Side-chain replacements in a minibinder against a hemerythrin-like protein

The binder covers a largely helical surface of the hemerythrin-like domain-containing protein of Avrilella dinanensis, where aromatic and aliphatic side chains lie beside a group of acidic ones. A 72-residue minibinder, it meets this surface mainly through its third helix, with support from the first. All structures and binding outcomes described here come from computational prediction, and none has been measured.

Target sequence: MIVPTSQSLKDLIKTDYHCVYVFSSSLREYLKTESDLTKVNEYAQWFWKEYFEEQCLVEEQFFALHLSEDLPDFKKILAQHRRLKRLFTSPKNLFKALNRIEEELDAHLKFEERTLKFWLKDKTIRMKNHVDWHDFESINREYFQKKRKVSP

Starting binder sequence: SVREVMESFIEKTRRVRESGNEEDFEKLSREMSRAISESPERGDGRAAFLLRKFLFLFLLFFALFQEEREEE

Each variant is made from the running best, initially the starting design, and compared with it. All replacements are in the binder.

1. Phe54→Met is predicted to be advantageous and is carried forward. In the third helix, both side chains rest against target Val58 and Phe62, while binder Phe49 newly reaches target Phe136 and Ile139. Flexible methionine may fit this hydrophobic patch more easily than a rigid ring, letting the helix settle.

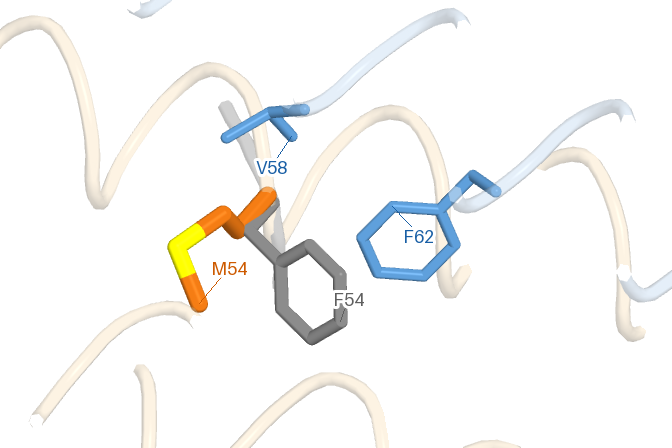
Phe54→Met beside target Val58 and Phe62, with the old side chain gray, the new one orange and target residues blue. Each close-up shows one of several predicted models, with close polar atoms joined by dashes; the text follows the consensus of the predictions, so the two can differ.

2. Met6→Ile + Thr13→Lys is far less likely to bind, by the model, and is dropped. These first-helix residues originally touch target Val58 and Phe62, respectively, but the variant cannot be placed reliably on the target. Branching at position 6 or a charge beside the aromatic ring could be responsible.

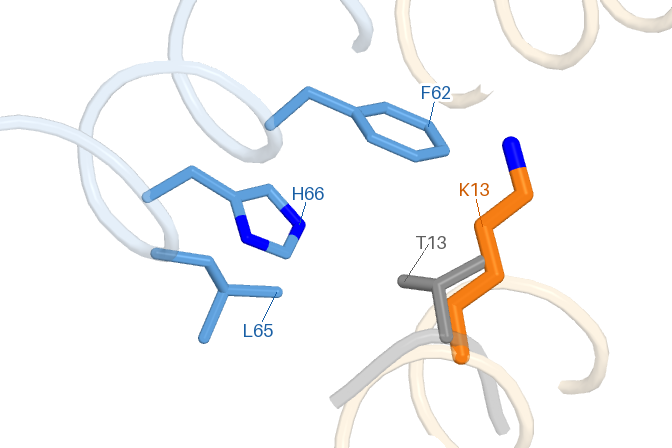
Thr13→Lys, overlaid on the earlier design's pose, with target Phe62, Leu65 and His66.

3. Met6→Arg + Glu67→Arg + Glu70→Ala leaves predicted binding about the same, so the running best stands. Arg6 keeps the contact with target Val58 and adds a salt bridge to target Glu54 and a hydrogen bond to target Gln61. However, binder Arg3 loses its bridge to that glutamate, and position 67 its bridge to target Lys123, so gains and losses may cancel. Position 70 has no stable partner in either design.

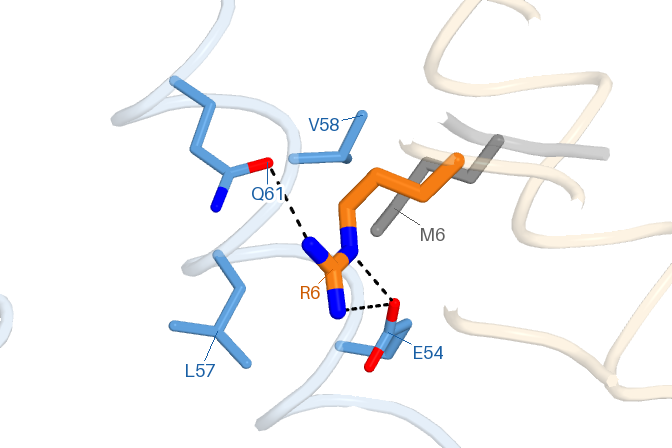
Met6→Arg among target Glu54, Leu57, Val58 and Gln61.

4. Arg17→Val + Glu67→Arg is expected to be a stronger binder and becomes the running best. In the first helix, Val17 stays against target His66 but gives up arginine's hydrogen bonds to the target backbone. In the terminal loop, Arg67 loses the salt bridge to target Lys123 and approaches the like charge of target Lys121. These contacts do not explain the gain, and neither replacement is tested alone.

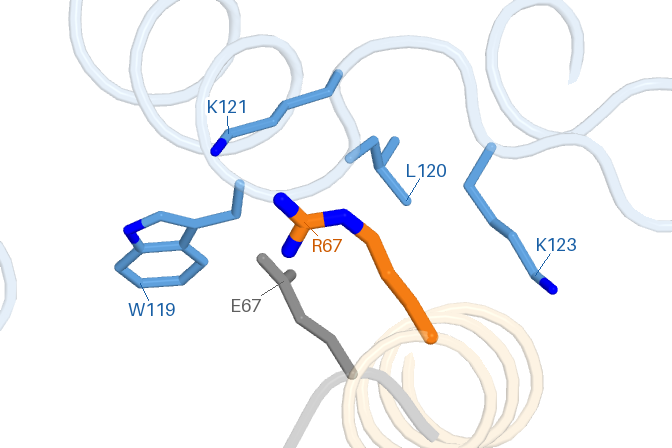
Glu67→Arg near target Trp119, Leu120, Lys121 and Lys123.

5. Lys53→Arg + Phe61→Trp + Glu70→Lys is predicted to be severely damaging and is not kept. Arg53 preserves the salt bridges to target Asp16 and Glu59. Trp61 gains a hydrogen bond to target His66 but loses phenylalanine's contacts with target Phe63 and Leu67, and Lys70 forfeits a bridge that Glu70 makes to target Lys123 in the running best. A poor fit of the larger ring is one plausible cause among several.

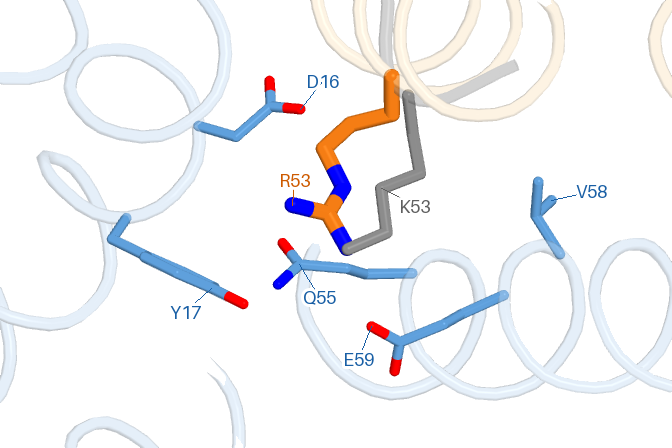
Lys53→Arg with target Asp16, Gln55 and Glu59.

6. Phe56→Leu is predicted to be tolerated, with no gain to displace the running best. From the third helix, leucine still meets target Leu12, Ile13 and Asp16, although it no longer reaches target Leu116. Hydrophobic character therefore seems to matter more here than aromaticity.

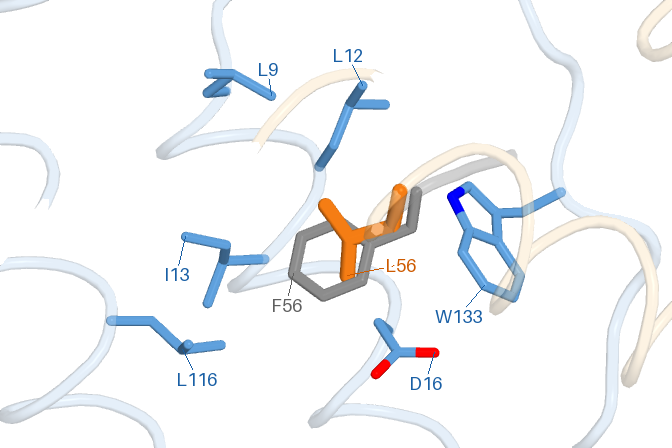
Phe56→Leu with target Leu12, Ile13, Asp16 and Leu116.

7. With Ser29→Gly, predicted binding is much weaker, and serine stays. This second-helix residue only grazes target Asn129, yet the variant has no dependable bound arrangement. So slight a contact hardly explains the loss; glycine may instead destabilize the helix by freeing its backbone.

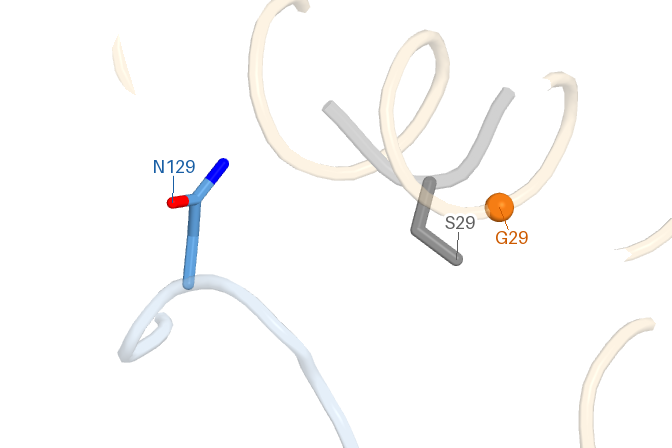
Ser29→Gly beside target Asn129.

8. Ser29→His is less likely to bind, by the model, and is also discarded. Histidine lies against Lys128 in a target loop that serine scarcely reaches, but the added contact brings no benefit. Taken with the glycine result, this suggests a position suited to a small side chain that still restrains the backbone.

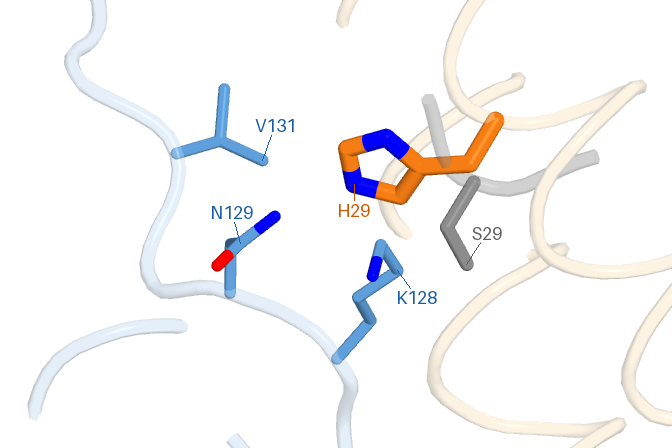
Ser29→His near target Lys128, Asn129 and Val131.

9. Arg46→Asn + Lys53→Asn + Leu59→Tyr is expected to be a far weaker binder and is set aside. In the running best, Arg46 pairs with target Glu50 and Glu54, Lys53 pairs with target Asp16 and Glu59, and Leu59 touches target Met127. The variant's placement is too uncertain to read contacts from. Neutral asparagines cannot form these salt bridges, a likely cost, although the bulkier tyrosine may contribute.

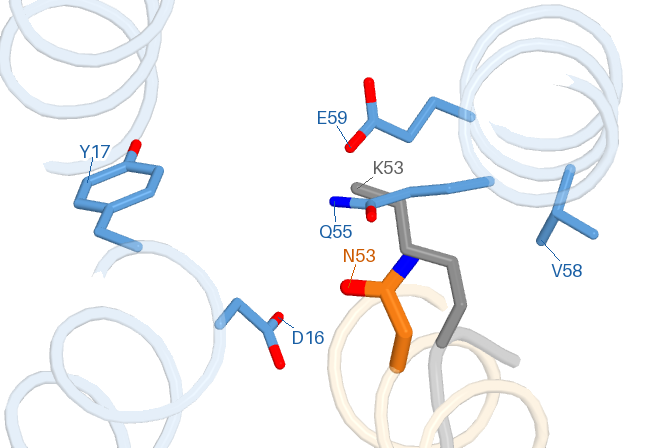
Lys53→Asn with target Asp16, Gln55 and Glu59.

10. Ile10→Val + Ser33→Ala + Asp44→Ala makes little difference to predicted binding and is not adopted. Val10 retains target Phe62 and adds target Gln61, while position 33 remains at the margin of the interface. In a binder loop, Ala44 meets target Ile139, where aspartate had no lasting partner. These small additions appear either unimportant or offset by other effects.

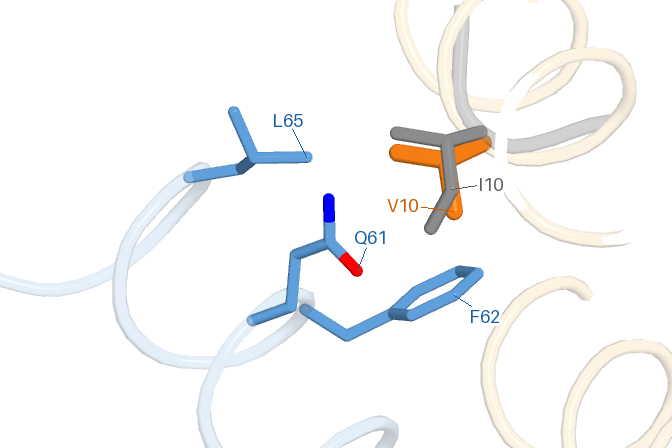
Ile10→Val beside target Gln61, Phe62 and Leu65.

11. Leu57→Val + Phe61→Tyr is predicted to be highly damaging, leaving the running best unchanged. Binder Leu57 normally covers target Val58, Glu59 and Phe62, and Phe61, one turn along, covers target Phe62, Phe63, His66 and Leu67. No trustworthy complex emerges for the variant. The shorter valine may leave a gap, or the tyrosine hydroxyl may be buried without a partner.

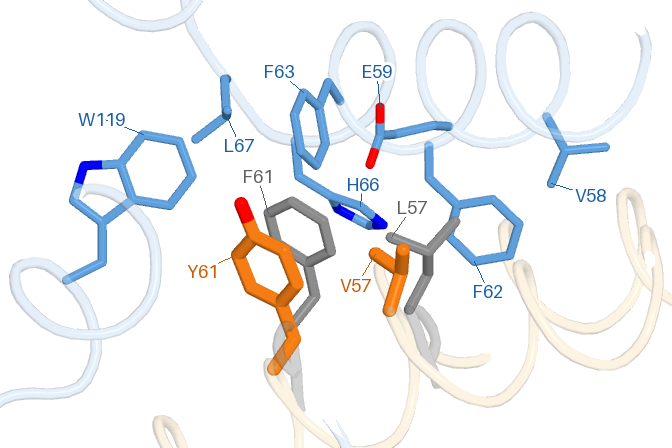
Leu57→Val + Phe61→Tyr, overlaid on the earlier design's pose, with target Val58, Glu59, Phe62, Phe63 and His66.

12. For Arg14→Lys + Ala63→Ile, predicted binding is weaker, and neither replacement is kept. Lys14 retains target Leu65 and adds target His66, while Ile63, like alanine, touches target Ile125. Elsewhere, binder Arg52 loses its hydrogen bond to the backbone of target Asp132. That loss may matter, since the local contacts offer no clear explanation.

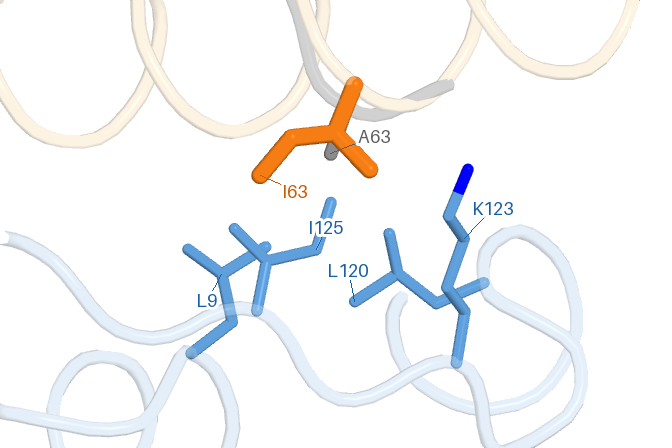
Ala63→Ile among target Leu9, Leu120, Lys123 and Ile125.

13. Leu60→Phe is much less likely to bind, by the model, so leucine remains. The ring keeps target Leu116 and Leu120 and adds target Trp119, but the binder shifts. Its Phe49 loses target Phe136, and its Arg52 loses target Asp132 and Trp133. Extra bulk at this site apparently displaces the third helix from contacts further along.

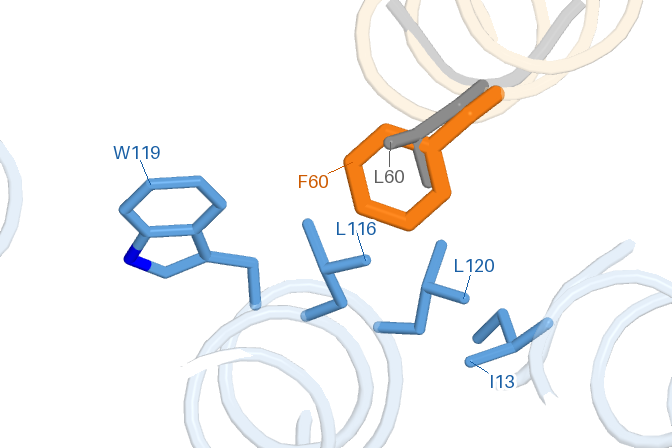
Leu60→Phe with target Ile13, Leu116, Trp119 and Leu120, the old binder overlaid on the new pose.

14. Arg52→Glu + Phe58→Leu + Leu60→Ile gives much weaker predicted binding and is dropped. Glu52 loses arginine's hold on target Asp132 and Trp133, Ile60 keeps target Leu120 but not Leu116, and the binder moves. Position 58 only brushes target Phe62 in either form. Charge reversal near an acidic stretch of the target and altered shape at position 60 are both credible causes.

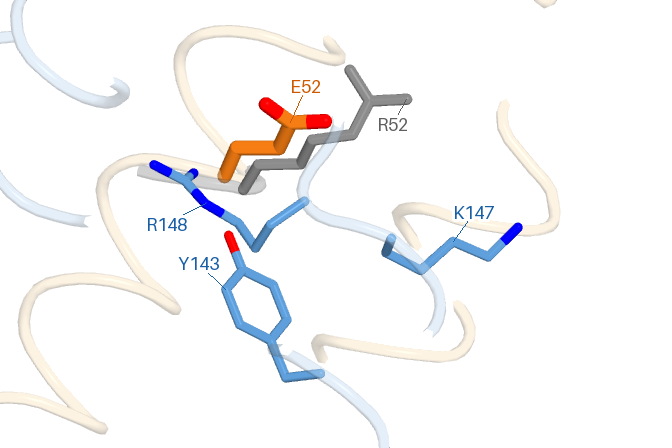
Arg52→Glu with target Tyr143, Lys147 and Arg148, the old binder overlaid on the new pose.

15. Ile10→Met + Leu64→Ile + Glu72→Gln is predicted to be advantageous and becomes the running best. Met10 spans target Gln61, Phe62 and Leu65, where isoleucine met only Phe62. Ile64 retains target Trp119 and Leu120 and adds a backbone hydrogen bond with target Lys123, while position 72 stays without a regular partner. Binder Leu57, Phe58 and Leu60 also gain contacts. Broader hydrophobic packing may underlie the improvement, though no single replacement can be credited.

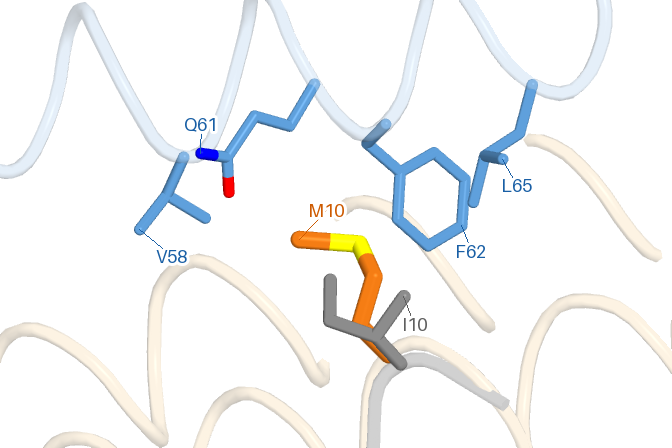
Ile10→Met with target Val58, Gln61, Phe62 and Leu65.

16. Glu70→Ala is predicted to be tolerated but no better, and is not carried forward. Neither side chain holds a persistent target contact in this background, which suggests that the loop charge is dispensable. Binder Met54 loses its contact with target Val58 without evident cost.

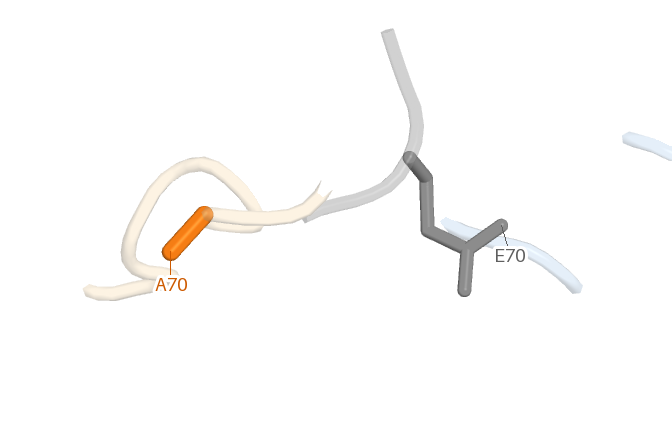
Glu70→Ala, the old binder overlaid on the new pose, with no target residue close enough to draw.

The best design overall is variant 15, which is expected to be a far stronger binder than the starting design and has a confidently modelled interface. It carries Ile10→Met + Arg17→Val + Phe54→Met + Leu64→Ile + Glu67→Arg + Glu72→Gln.

Final binder sequence: SVREVMESFMEKTRRVVESGNEEDFEKLSREMSRAISESPERGDGRAAFLLRKMLFLFLLFFAIFQREREEQ

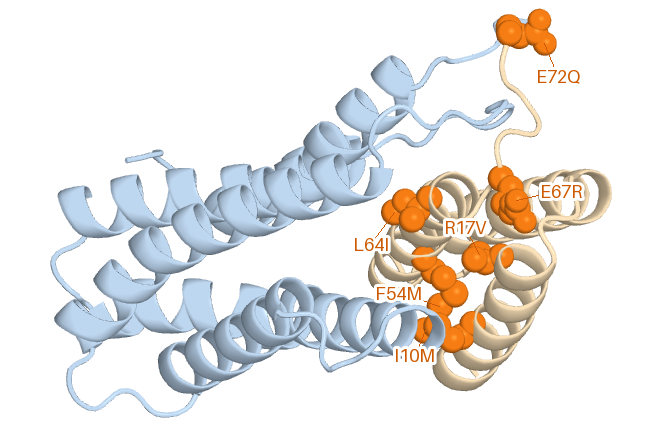
The final complex, with the target pale blue, the binder pale orange and side chains that differ from the start as orange spheres.

The predictions favor a binder whose third helix presents closely fitted hydrophobic side chains. Its Met54, Leu57 and Phe61 gather around target Phe62, supported by Met10 and Val17 from the first helix. Its Leu60 and Ile64 cover the region around target Leu120, Phe49 reaches target Phe136 and Ile139, and position 56 accepts phenylalanine or leucine. Alongside this face, the favored design keeps positive charges at binder positions 46, 52 and 53, opposite target Glu50, Asp135 and the Asp16 and Glu59 pair, respectively.

Single replacements argue against phenylalanine at binder position 60 and glycine or histidine at 29. Combined replacements warn, less conclusively, against removing those positive charges, placing a larger or more polar ring at 61, shortening 57 or putting lysine at 13. Added contacts alone are a poor guide, since the predictions favor side chains that fit without disturbing the rest of the interface.